Q: The target is 7,8-dihydroneopterin aldolase from a Chitinophagales bacterium.

Target sequence: MIIALEGMIFHARIGYYDEEQLLRNKIEVSVEVTIDSNVKEPMDDIDTTINYENVYELIKNIVSEPSKLIESLVKKIILQIASGYPSAKSIKVRVAKINPPLSGQVERVWVKEEWVQGV

Starting minibinder: GLEAILRAVFGDELSPAALEELRIILEILLIMRRKGRPYPLKRFEQAVEITLEEAFPDEDEDEIQRRTRRFMRAFRRELAQ

A: All structures and changes in binding described here are computed predictions, not measurements.

Q: What does the swap p.Ile24Thr do in the binder's second helix?

A: Predicted binding is essentially unchanged, so the starting design remains the parent. Neither isoleucine nor threonine makes a steady contact with the target here, which may be why a smaller, more polar side chain is tolerated.

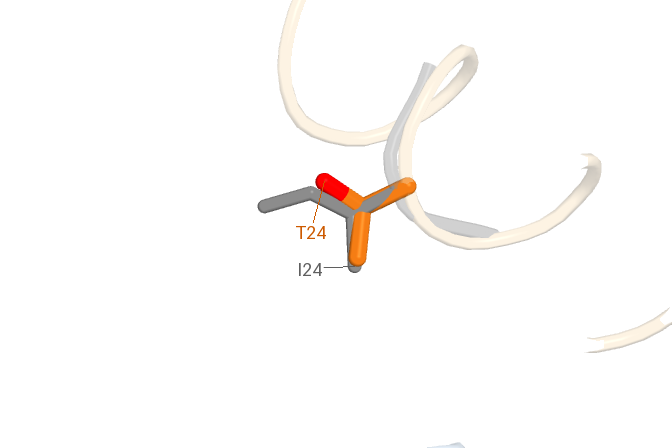
The p.Ile24Thr site, with no target residue near enough to draw; close-ups show old side chains in gray, new ones in orange and target residues in blue. Each close-up shows one of several predicted models, with close polar atoms joined by dashes; the text follows the consensus of the predictions, so the two can differ.

Q: What about p.Lys42Glu, p.Phe44Met and p.Glu53Ser together, all in the third helix?

A: This mutant is a far poorer predicted binder and is dropped. In the parent, Lys42 rests on target Pro101 and hydrogen-bonds to the backbone of Leu102 and Gly104. Binder Phe44 lies against target Leu23, and Glu53 forms a salt bridge with target Lys26. The swaps reverse one charge, remove another and take away an aromatic ring. The mutant cannot be placed reliably on the target, and no single swap can be blamed.

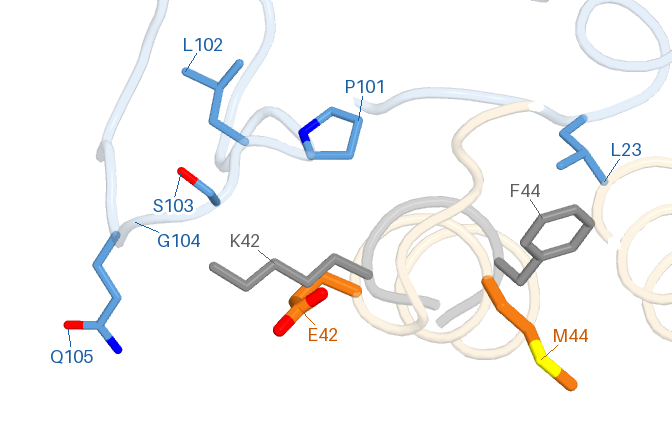
The swaps p.Lys42Glu and p.Phe44Met, with target Leu23 and Pro101 through Gln105.

Q: And p.Pro40Ile, in the loop before the third helix, with p.Lys42Glu and p.Gln46Glu?

A: Predicted binding is much weaker, and the parent stays. Its Pro40 and Lys42 both touch target Pro101, while Gln46 hydrogen-bonds to the backbone of target Lys26 and Ile98. Glutamate cannot donate hydrogen bonds as lysine and glutamine do, which might matter, but the mutant's position is too uncertain to tell. The shared p.Lys42Glu is a suspect, though it is never tested alone.

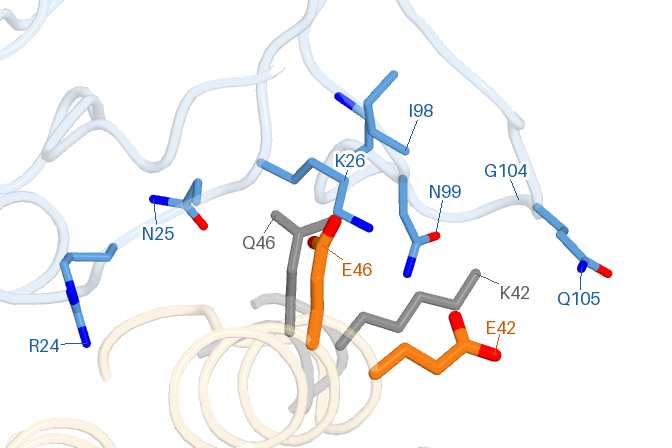
The swaps p.Gln46Glu and p.Lys42Glu, with target Arg24, Asn25, Lys26, Ile98, Asn99, Gly104 and Gln105.

Q: How does p.Arg43Thr fare in the third helix?

A: It is about as good a predicted binder as the parent, which is retained. Arg43 hydrogen-bonds to target Asn25 and the backbone of Ile14, Glu20, Leu23 and Arg24, and lies against Leu23 and Pro101. The shorter threonine keeps the Pro101 contact and bonds to the backbone of target Asn99 and Pro100 instead.

Elsewhere, binder Tyr39 gains target Leu23 and Pro101, and Glu21 pairs with target Arg13, while binder Ile31, Met32 and Arg37 lose contacts with target Glu19, Glu20 and Tyr17, respectively. Arginine's network appears replaceable.

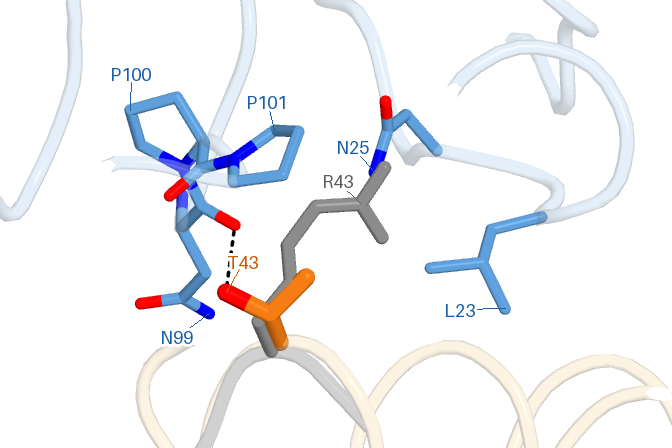
The swap p.Arg43Thr, with the old binder overlaid on the new pose beside target Leu23, Asn25, Asn99, Pro100 and Pro101.

Q: What happens with p.Ala47Ile, one turn along that helix?

A: Predicted binding becomes far weaker, so alanine stays. Its methyl group sits against target Leu23, and with isoleucine no dependable arrangement of the complex emerges. A greasy side chain suits leucine chemically, but there is probably no room for a large, branched one.

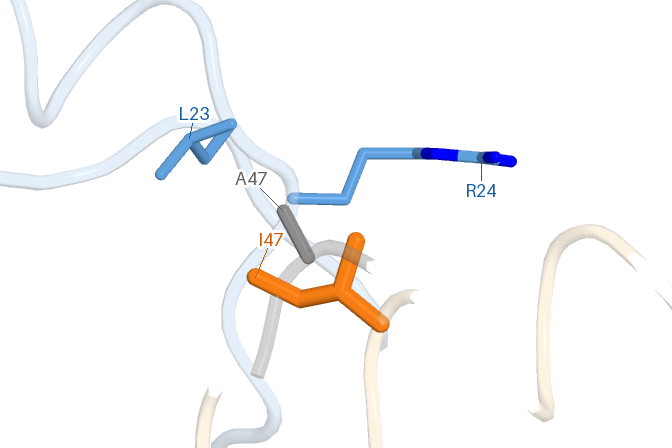
The swap p.Ala47Ile, with target Leu23 and Arg24.

Q: What does p.Glu21Asp do in the second helix?

A: Predicted binding hardly moves, and the swap is not kept. Glu21 makes a salt bridge with target Arg24, whereas aspartate, with the same charge and a shorter reach, has no steady partner. That particular bridge seems dispensable.

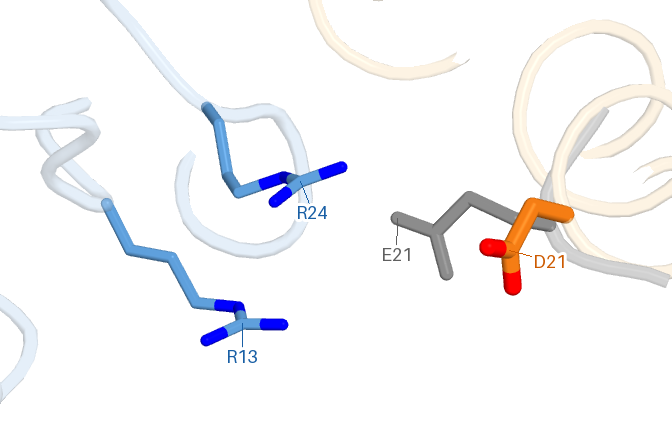
The swap p.Glu21Asp, with target Arg13 and Arg24.

Q: And p.Lys35Arg, farther along the same helix?

A: The mutant is neither a better nor a poorer predicted binder, so the parent stands. Lys35 both leans on target Glu19 and forms a salt bridge with it. Arginine keeps the bridge without the packing, suggesting that either positive side chain will serve.

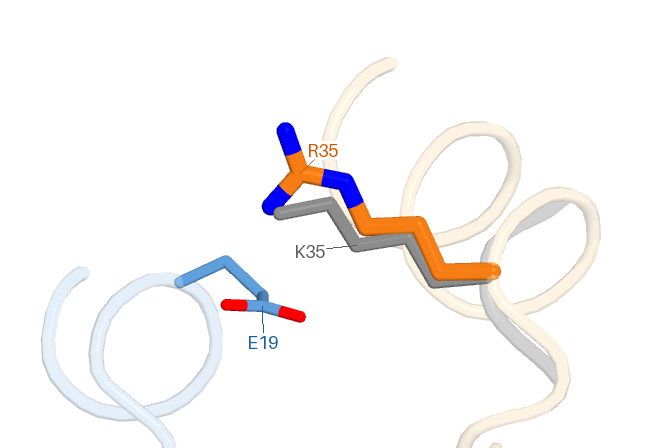
The swap p.Lys35Arg, with target Glu19.

Q: What comes of p.Gln46Tyr in the third helix?

A: It is a poorer predicted binder and is set aside. Glutamine's amide bonds to the backbone of target Lys26 and Ile98. A bulky aromatic ring may fit badly against those strands, though the mutant's placement is too doubtful to confirm this.

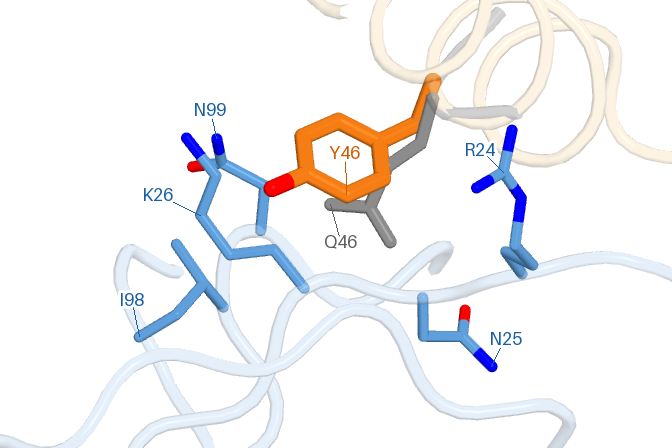
The swap p.Gln46Tyr, with target Arg24, Asn25, Lys26, Ile98 and Asn99.

Q: What about p.Gln46Asn at the same position?

A: Predicted binding is stronger, and this mutant becomes the parent. Asparagine keeps the amide on a shorter side chain. It exchanges the bonds to target Lys26 and Ile98 for bonds to both the backbone and side chain of target Asn99, and binder Lys42 now rests on Asn99 too. Taken with the tyrosine result, this suggests that the site suits a compact polar group.

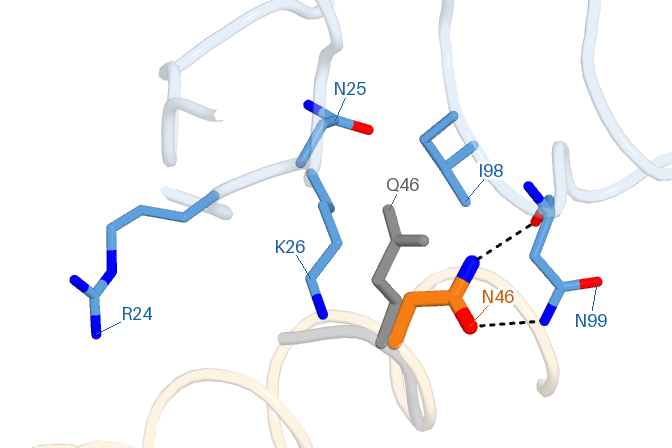
The swap p.Gln46Asn, with target Arg24, Asn25, Lys26, Ile98 and Asn99.

Q: How does the loop swap p.Pro40Asp turn out?

A: Predicted binding weakens, so proline stays. In this parent Pro40 only grazes target Pro101, and aspartate actually packs against it more, so the contacts don't explain the result. Proline's rigidity may help shape the loop, or a charge may be unwelcome beside the target's nonpolar ring.

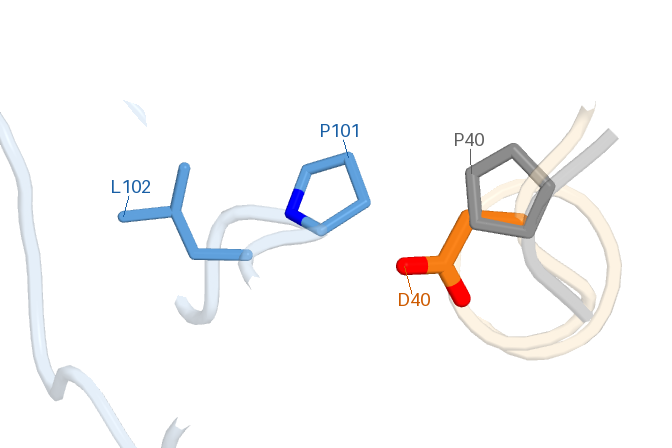
The swap p.Pro40Asp, with target Pro101 and Leu102.

Q: And p.Glu21His, back in the second helix?

A: This is a much poorer predicted binder and is discarded. The salt bridge to target Arg24 goes, and binder Phe44 loses touch with target Leu23. Aspartate gave up that bridge in an earlier parent without harm, so its loss alone is an unlikely cause. Removing the negative charge near the target's arginines, or introducing a ring that disturbs the packing, could matter more.

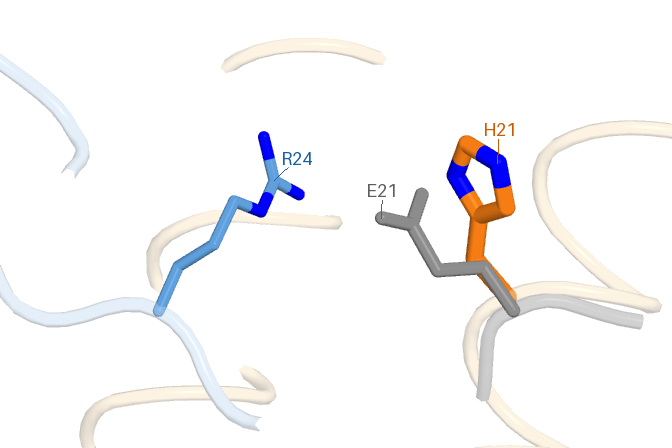
The swap p.Glu21His, with target Arg24.

Q: What does p.Ile28Val do in the middle of that helix?

A: It gives a better predicted binder, which takes over as the parent. Valine is one carbon smaller yet touches the same target residues: Glu19, Leu22 and Leu23. Binder Ile24 now reaches target Leu22, and Glu21 forms a salt bridge with target Arg13. The smaller side chain plausibly lets the helix settle more snugly.

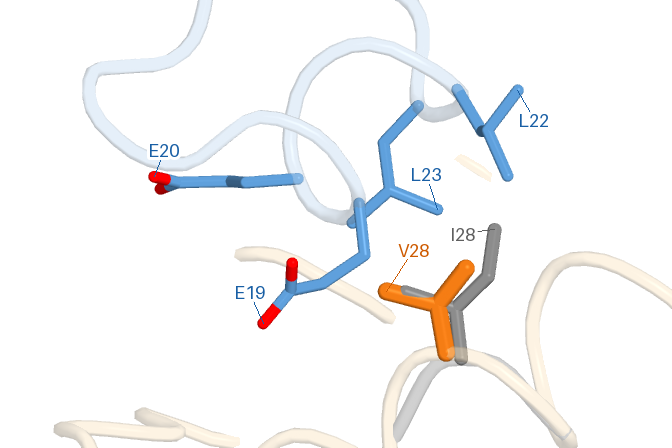
The swap p.Ile28Val, with target Glu19, Glu20, Leu22 and Leu23.

Q: What about p.Leu2Ala in the first helix, with p.Arg43Asp and p.Val48Ala in the third?

A: Predicted binding is stronger, and all three swaps pass into the new parent. Binder positions 2 and 48 have no steady target contact before or after. Arg43 had bonded to the backbone of target Ile14, Leu23 and Arg24 and packed against Leu23 and Pro101. Aspartate keeps the Pro101 contact and makes a salt bridge with target Lys97.

The gain comes despite binder Pro38 leaving target Tyr17, and Lys42 and Glu54 losing hydrogen bonds to target Asn99 and His11, respectively. The new charge pair is an appealing explanation, but no mutant separates it from the two alanines.

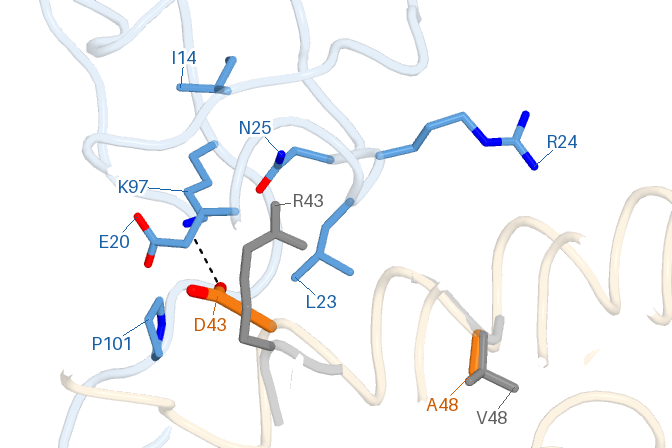
The swaps p.Arg43Asp and p.Val48Ala, with target Ile14, Glu20, Leu23, Arg24, Asn25, Lys97 and Pro101.

Q: How do p.Val28Leu, p.Phe44Tyr and p.Glu54Gln do, across the second and third helices?

A: Together they make a poorer predicted binder, and none is kept. Leu28 holds target Glu19 and Leu23 but loses Leu22, while Tyr44 lies against Leu23 as phenylalanine did. Neutral Gln54 turns the salt bridge with target Arg24 into a hydrogen bond, although binder Glu21 picks up a bridge to that arginine. The altered shape, added hydroxyl or lost charge could each contribute.

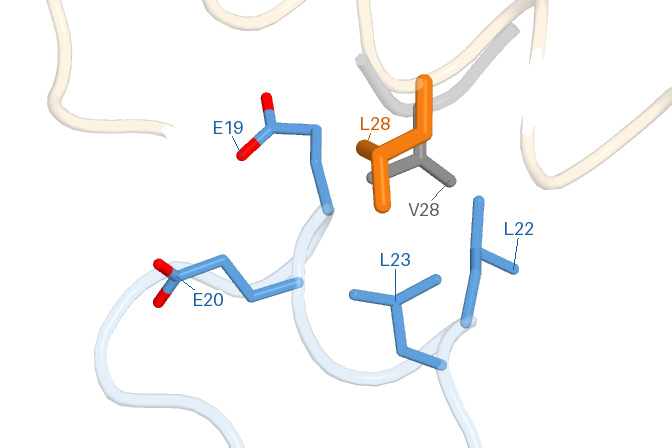
The swap p.Val28Leu, with target Glu19, Glu20, Leu22 and Leu23.

Q: And p.Met32Val, p.Arg37Asn and p.Lys42Leu, spanning the second helix, the loop and the third helix?

A: Predicted binding is weaker, leaving the parent in place. Met32 had covered target Tyr17 and Glu20, and Arg37 had rested on Tyr17 and paired with Glu19. Their shorter replacements merely brush Glu19, which binder Val28 also loses. Leu42 keeps lysine's contacts with target Asn99 and Pro101.

Binder Tyr39 gains target Glu20 and Leu23, and Glu21 bridges to target Arg24, evidently without making up the difference. Lost reach around target Tyr17 and Glu19 is a plausible cause, but the swaps are not tested separately.

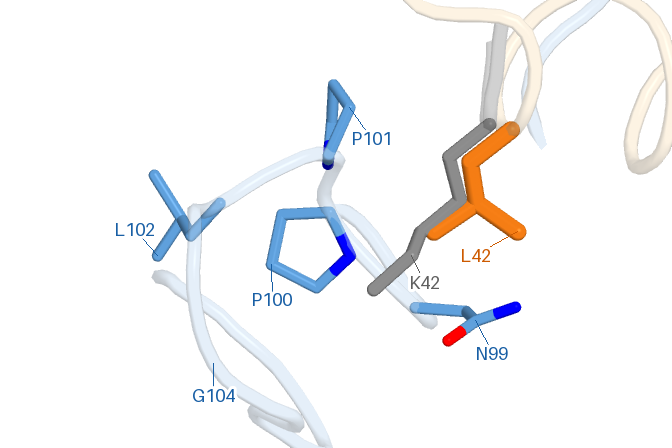
The swap p.Lys42Leu, with target Asn99, Pro100, Pro101, Leu102 and Gly104.

Q: What does p.Thr51Val do in the third helix?

A: Predicted binding stays about level, and threonine is retained. Its hydroxyl hydrogen-bonds to target Arg24, whereas valine, similar in shape but nonpolar, makes only a glancing contact. Binder Glu21 gains a salt bridge to Arg24, which may compensate.

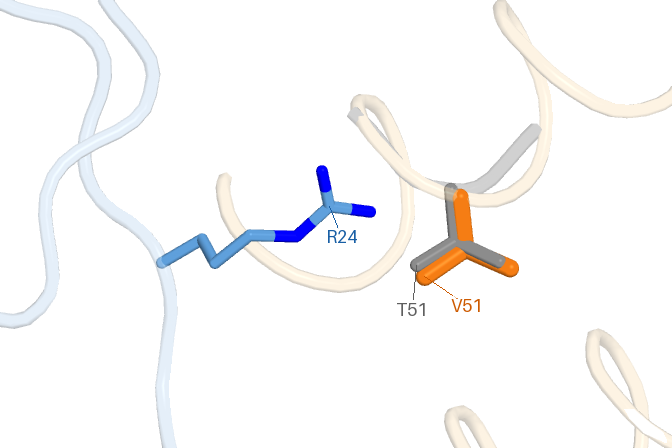
The swap p.Thr51Val, with target Arg24.

Q: What about its neighbor, with p.Ile50Val?

A: The result is a poorer predicted binder, so isoleucine stays. Ile50 spans target His11, Arg24 and Asn25. Valine no longer reaches Asn25, although binder Glu54 regains its hydrogen bond to His11. The same trimming that helped at position 28 probably leaves a gap here.

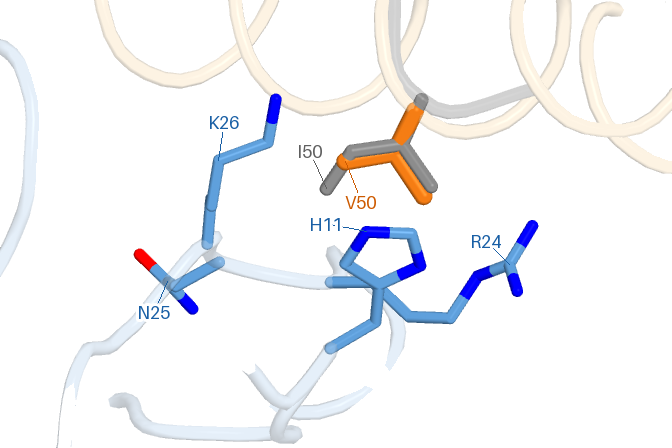
The swap p.Ile50Val, with target His11, Arg24, Asn25 and Lys26.

Q: And p.Val28Lys and p.Lys35Tyr in the second helix, with p.Pro40Lys in the loop?

A: Predicted binding is far weaker, and the mutant is rejected. Lys28 still touches target Glu19 and Leu22 and bonds to the Glu19 backbone, but loses Leu23. Uncharged Tyr35 gives up the salt bridge to Glu19 and finds no steady partner. Lys40 stays against target Pro101 and adds a bond to its backbone.

Binder Glu54 bonds to target His11, but Ile31 loses target Glu19, and Met32 loses Tyr17 and Glu20. The new hydrogen bonds seemingly cannot offset the second helix's lost contacts, though each swap's share is unknown.

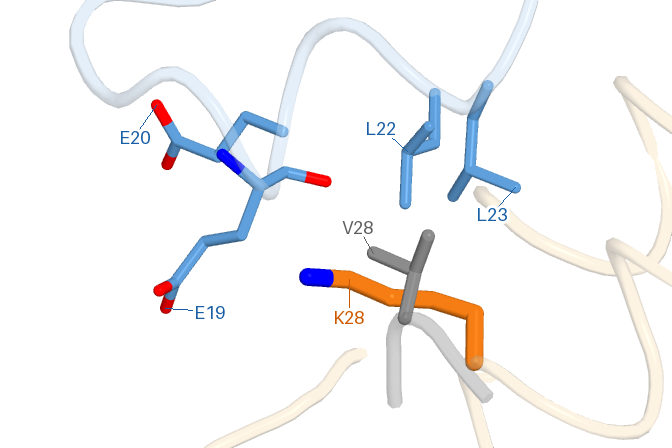
The swap p.Val28Lys, with target Glu19, Glu20, Leu22 and Leu23.

Q: Which design is best overall?

A: The parent carrying p.Leu2Ala, p.Ile28Val, p.Arg43Asp, p.Gln46Asn and p.Val48Ala. It is a far better predicted binder than the starting design, and its interface is modelled with confidence.

Its sequence: GAEAILRAVFGDELSPAALEELRIILEVLLIMRRKGRPYPLKDFENAAEITLEEAFPDEDEDEIQRRTRRFMRAFRRELAQ

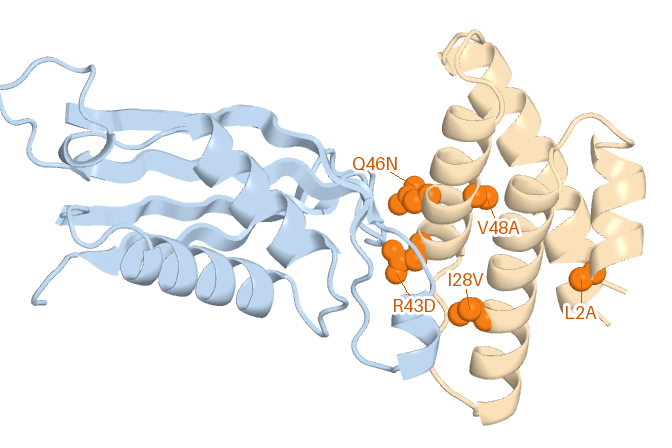
The whole final complex, with the target in pale blue, the binder in pale orange and side chains that differ from the start as orange spheres.

Q: What does this target want from a binder?

A: The predictions favor closely fitted nonpolar side chains around target Leu22 and Leu23, supplied by binder Ile24, Ile25, Val28, Phe44 and Ala47. Size matters at each site: valine over isoleucine at 28, a small residue at 47, and isoleucine over valine at 50, against target His11, Arg24 and Asn25.

At the target's Asn99 to Pro101 loop, they favor binder Pro40, Lys42 and a short amide at 46. Asp43, paired with target Lys97, belongs to the best combination, though its own contribution is unproven. Around target Tyr17, Glu19 and Glu20, the best design uses Ile31, the long Met32 and positive side chains at 35 and 37. Binder Thr51 and Glu54 meet target Arg24, and position 21 does best when acidic, even without a steady contact.

The predictions argue against bulk at 46 or 47, aspartate at 40 and histidine at 21. More tentatively, because the swaps came in groups, they also disfavor glutamate at 42, lysine at 28 and shorter side chains at 32 and 37.